Substitutions in a helical minibinder against the regulatory protein TetR

A tyrosine projects from a helix of the target, the actinomycete regulatory protein TetR, one turn beyond a flat patch formed by glycines. The starting design against this site is a 64-residue minibinder with three helices. All structures described here, and all gains and losses in binding, are computed estimates rather than measurements.

Target sequence: MTGGRRRSESSRLAILDAARDLLLERGYERLTIDAIAARAGVGKQTIYRWWGSKGAVVADAALEGGLAPPLVAPPDTGDIEADLRAWLRDWTSRLASGVGTSLILALTAATAEDHAVADVLYERFTAPHEQLLRDRLELARVAGQLGPQAPVPTIAGVLIGSLLYRVLSRQEPPTADDADLVVRVVLGGAGG

Starting binder sequence: MTRRERLAEEQLAIGDGLARLYALLDGGPYDPELADEFAVMYAALIRPDLGRYVREVAEERRRR

The tyrosine is target Tyr165, and the glycines are Gly157 and Gly161. Each design modifies the baseline, meaning the best design so far.

The predicted effect of I14F on binding is strongly detrimental. Binder Ile14, in helix 1, rests against target Thr154, Gly157 and Val158, whereas the variant cannot be placed reliably. A rigid aromatic ring may be too bulky for this close approach.

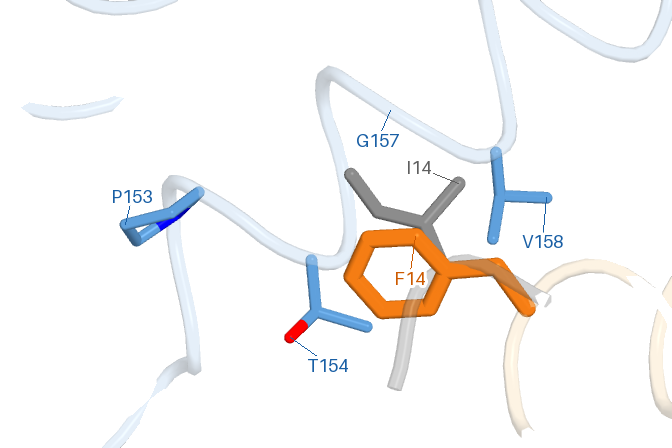
I14F near target Thr154, Gly157 and Val158, with the old side chain gray, the new one orange and target residues blue. Here and below, any dashes link polar atoms that lie close in one sampled model; the text goes by what most predictions agree on, which may be fewer bonds.

If the binder carries L21W+Y22E+D26N, it is expected to bind much less strongly. In helix 1, Leu21 meets target Val182 and Val185, Tyr22 meets target Tyr165, and Asp26 forms salt bridges with target Arg166 and Arg170. No dependable complex emerges, and added bulk, a lost ring or altered charges could each be responsible.

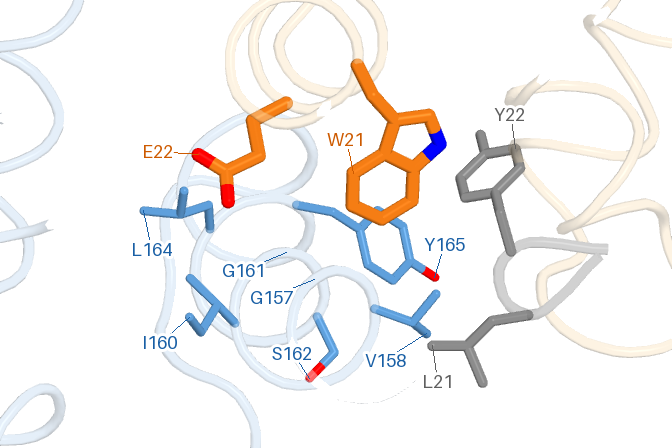
L21W+Y22E overlaid on the baseline pose, near target Val158, Ser162 and Tyr165.

For E10R+D26A+F38Y, modelled binding is far weaker than the baseline's. Binder Glu10 originally touches target Pro153, and Phe38 in helix 2 touches target Tyr165. The variant's placement is uncertain. It reverses one charge, removes another and adds a ring hydroxyl, and these effects cannot be separated.

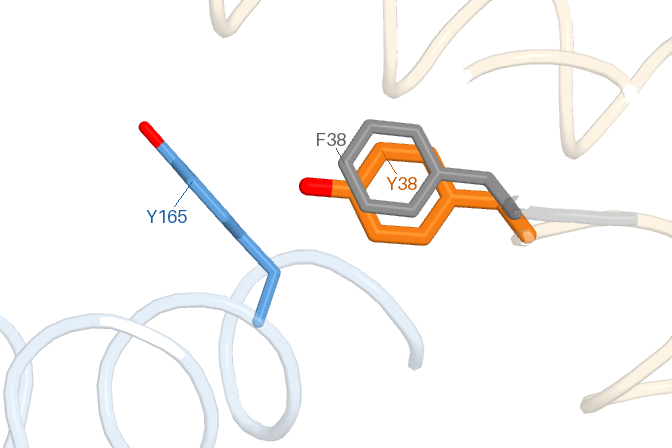
F38Y overlaid on the baseline pose, beside target Tyr165.

Here D26Y sharply lowers predicted binding and leaves no trustworthy pose. Besides its salt bridges, binder Asp26 hydrogen-bonds to target Tyr165. A large neutral ring cannot pair with the target's arginines as a carboxylate does, which plausibly explains the loss.

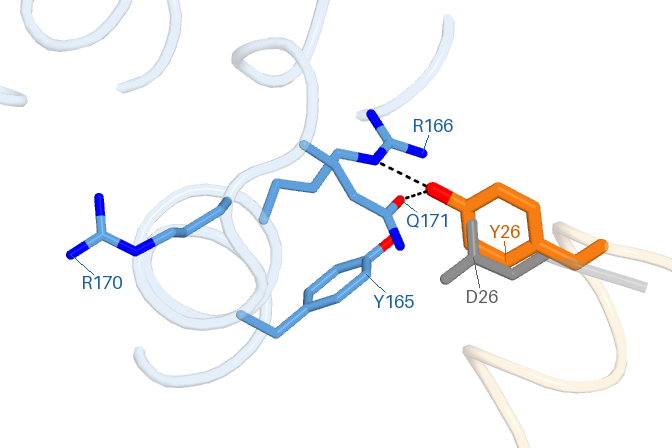
D26Y near target Tyr165, Arg166 and Arg170.

Should L24E+G28R be adopted, the target is predicted to be held much more tightly. Binder Glu24 keeps the leucine's contact with target Val185, while Arg28, in the loop after helix 1, makes no lasting contact. Binder Ile46 gains target Tyr122, Pro48 trades that residue for target His115, and Asp26 loses its bridge to target Arg170. These changes do not clearly explain the gain. Both substitutions enter the baseline.

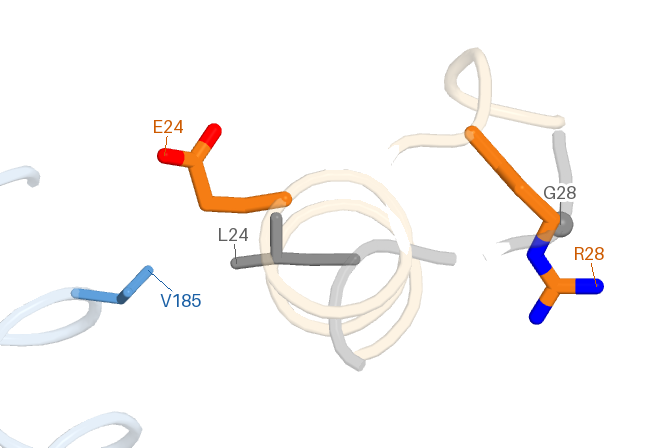
L24E+G28R with target Val185.

I14A+E24V+Y42D is predicted to give a much worse binder, with no reliable pose. In the baseline, Ile14 meets target Gly157, Glu24 meets target Val185, and Tyr42 in helix 2 covers target Gly157, Ile160 and Gly161. Shrinking one side chain and putting a charge over this nonpolar patch may both be costly.

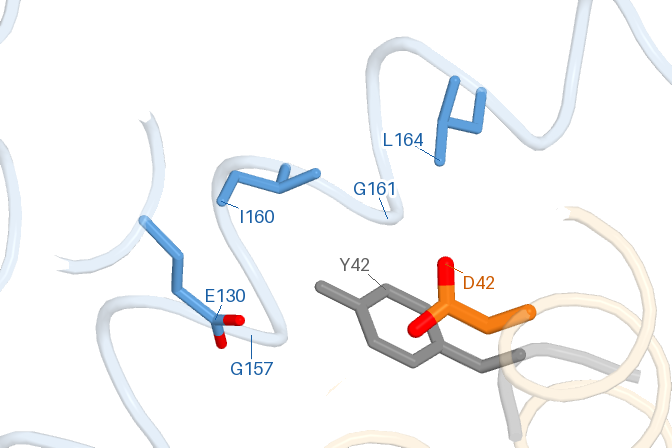
Y42D near target Gly157, Ile160 and Gly161.

The computed effect of L21I+Y22F+Y42S is highly unfavorable. Binder Ile21 retains target Val182 and Val185. Phe22 still touches target Tyr165 but lacks the hydroxyl that bonded to the backbone of target Ser162, and Ser42 no longer reaches the glycine patch. Either loss could contribute.

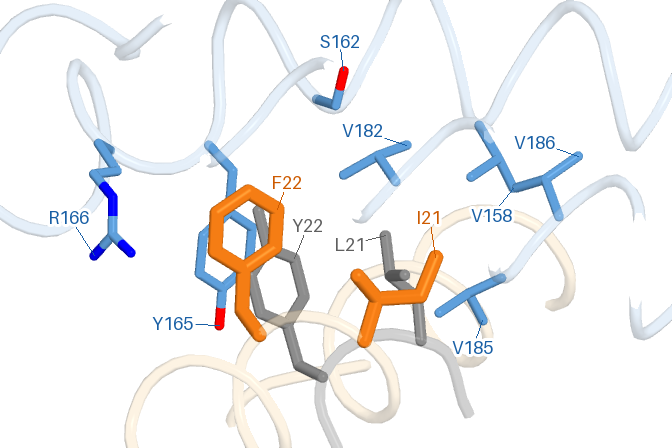
L21I+Y22F near target Ser162, Tyr165, Val182 and Val185.

If edited by E10W+I14M+Y42S, the binder is expected to bind far less strongly. Tryptophan cannot keep the salt bridge that binder Glu10 now makes with target Arg134, and the other substitutions alter the cover over target Gly157. Without a credible pose, the cause remains unresolved.

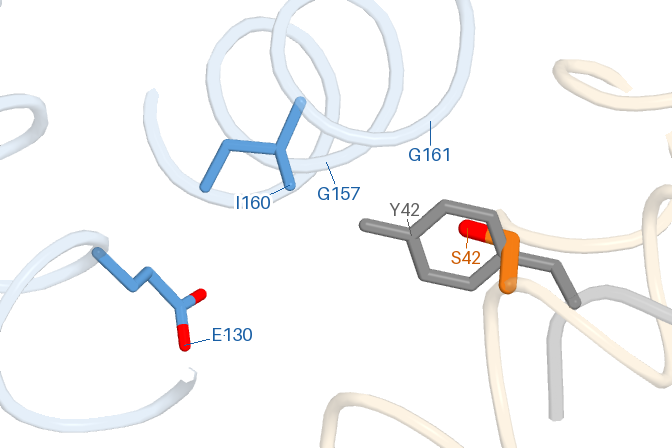
Y42S near target Gly157, Ile160 and Gly161.

For Y22W+L25M, predicted binding falls far below the baseline's. Binder Trp22 stays against target Tyr165 but loses the hydrogen bond to target Ser162. Met25 keeps the leucine's contact with target Leu181 and also reaches Asp178. The same bond disappears with Y22F, suggesting that the hydroxyl matters, although neither design isolates it.

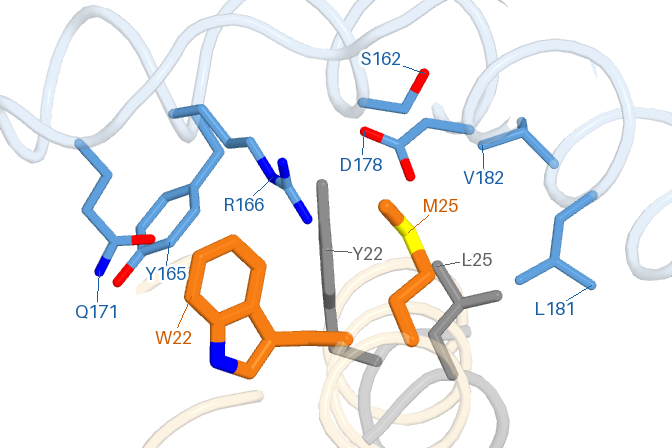
Y22W+L25M near target Ser162, Tyr165, Asp178 and Leu181.

Here R64Q greatly lowers computed binding. Neither side chain at the binder's C-terminus engages the target steadily, and helix 1 actually gains contacts with target Val158, Ser162 and Arg166. The contacts do not account for this result.

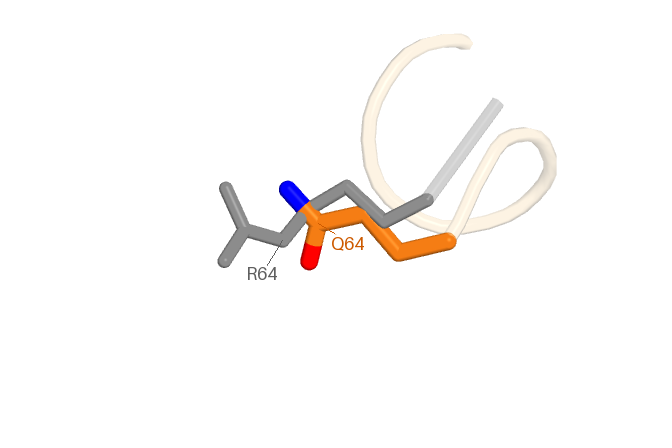
R64Q, with the old binder overlaid on the new pose and no target residue near enough to draw.

With Y42L, the target is predicted to be held more tightly. Binder Tyr42 spans target Gly157, Ile160 and Gly161, whereas Leu42 only grazes Gly161, and binder Ile14 regains target Val158. A smaller side chain that remains hydrophobic may let the helices settle better without bringing a polar group, as serine or aspartate would, to the patch. Y42L joins the baseline.

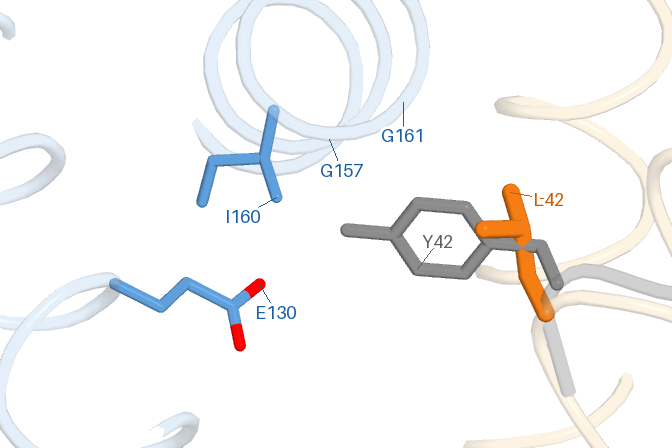
Y42L near target Gly157, Ile160 and Gly161.

Q11F+L42Y+L45A yields a much poorer predicted binder that cannot be placed with confidence. Binder Gln11 has no stable partner in the baseline, and Leu45 only brushes target Leu164 and Leu168. Restoring Tyr42 probably contributes, but the shares of the substitutions are unknown.

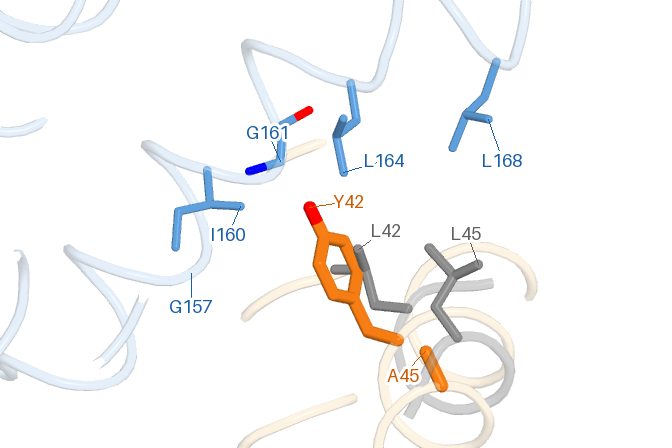
L42Y+L45A near target Gly161, Leu164 and Leu168.

The modelled effect of E37R+L42Y on binding is detrimental. Binder position 37 has no steady contact before or after. Tyr42 hydrogen-bonds to the backbone of target Gly157 and lies against Ile160, Gly161 and Leu164, but the binder shifts. Helix 1 gains contacts with target Tyr165 and Arg166, while its Glu10, Leu18 and Leu21 lose target Arg134, Val158 and Val185, respectively. Richer local contacts may thus come at the expense of overall fit.

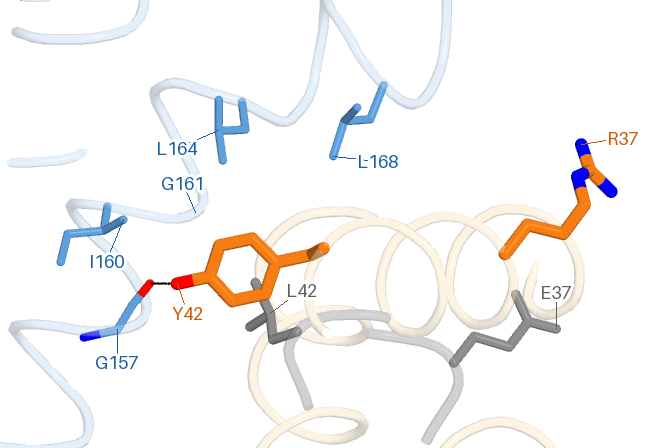
E37R+L42Y with target Gly157, Ile160, Gly161 and Leu164.

If the binder takes L7K+L45A, it is expected to bind much more weakly. Binder Lys7 hydrogen-bonds to target Tyr122, where leucine had no steady contact, and position 45 exchanges light contact with target Leu164 and Leu168 for light contact with Thr111. Neither change readily explains so large a loss.

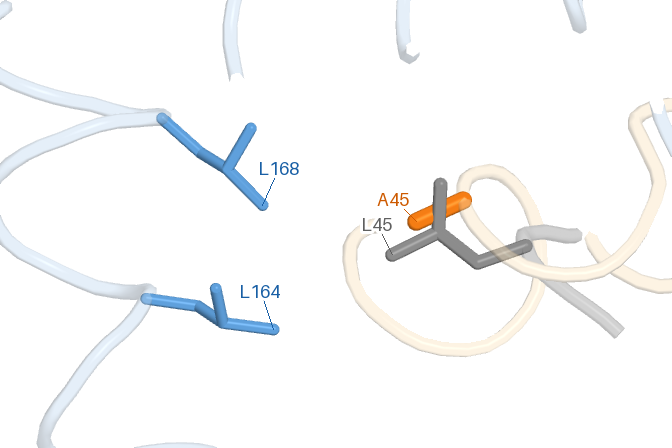
L45A near target Leu164 and Leu168.

For L21A+E24D, computed binding is far weaker than the baseline's, and the pose is uncertain. Binder Leu21 and Glu24 both lean on target Val185, and Leu21 also meets target Val182. Shortening both side chains probably uncovers this hydrophobic surface.

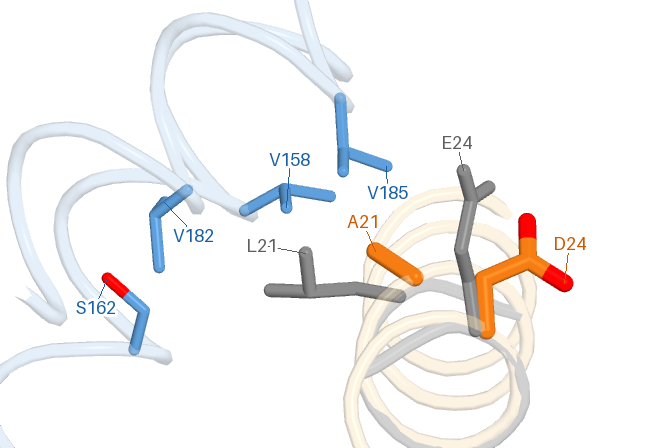
L21A+E24D overlaid on the baseline pose, with target Val182 and Val185.

Here L34R+L45A+G51V raises predicted binding. Unlike the leucine it replaces, binder Arg34 in helix 2 reaches target Tyr165 and hydrogen-bonds to it. Ala45 skims target Thr108, Thr111 and Leu168, and position 51 in helix 3 remains without a steady partner. Binder Ile46 gains target Thr126 and Leu164, while Arg47 trades a salt bridge with target Asp119 for contact with Tyr122. The new bond and repacking are plausible causes, though no substitution is isolated. All three are carried forward.

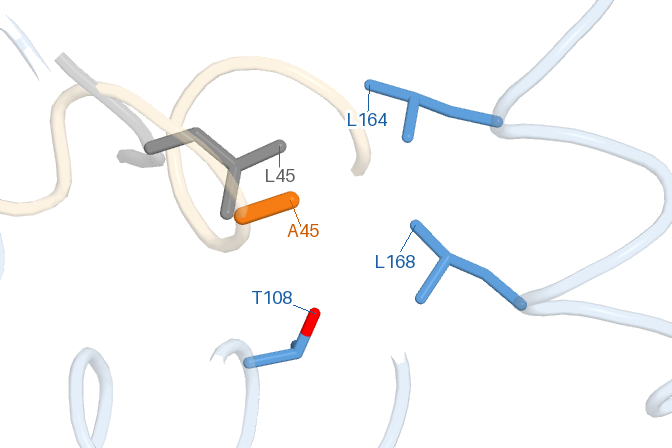
L45A near target Thr108, Leu164 and Leu168.

Should L18Y+M41V+R47Y be adopted, the predicted hold on the target is far weaker. In the baseline, Leu18 sits on target Val158 and Gly161, Met41 on target Tyr165 and Leu168, and Arg47 on target Tyr122. Tyr18 may crowd the flat patch, but the variant has no reliable pose to support this.

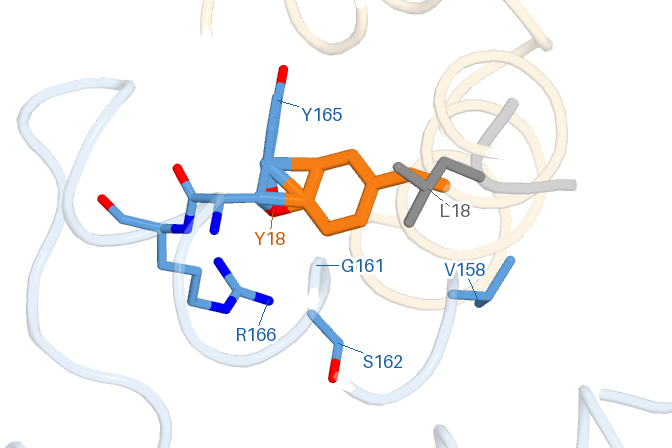
L18Y near target Val158, Gly161 and Ser162.

The best design overall is L24E+G28R+L34R+Y42L+L45A+G51V, which has a confidently modelled interface and is predicted to bind far better than the starting design.

Final binder sequence: MTRRERLAEEQLAIGDGLARLYAELDGRPYDPERADEFAVMLAAAIRPDLVRYVREVAEERRRR

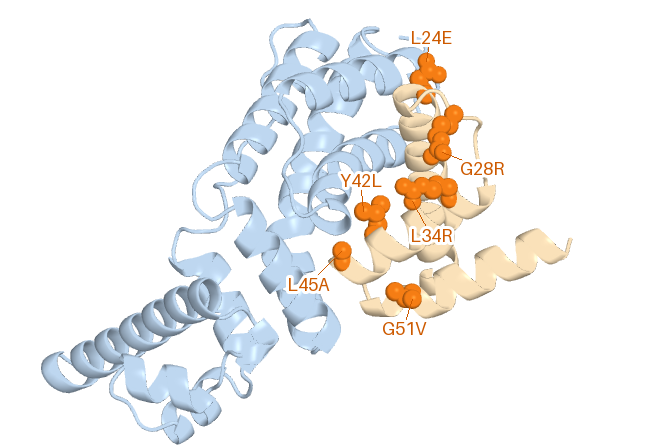
The final complex, with the target pale blue, the binder pale orange and side chains that differ from the start as orange spheres.

The predictions favor medium-sized aliphatic side chains over target Gly157, Val158 and Gly161, supplied by binder Ile14, Leu18 and Leu42. Single substitutions support this preference over aromatic rings at positions 14 and 42. Binder Leu21 and Glu24 cover target Val185. Target Tyr165 is surrounded by binder Tyr22, Phe38 and Met41, with Arg34 as a hydrogen-bond partner, while binder Ile46, Arg47 and Pro48 extend the interface along target Thr111 to Thr126.

The predictions disfavor phenylalanine at binder position 14, tyrosine at 26 or 42 and, for unexplained reasons, glutamine at 64. Combined substitutions argue more tentatively against small polar residues at 42 and against replacing Leu18, Leu21 or Tyr22. Overall, they favor a close nonpolar fit on the glycine patch and an enclosed target tyrosine over simply adding contacts.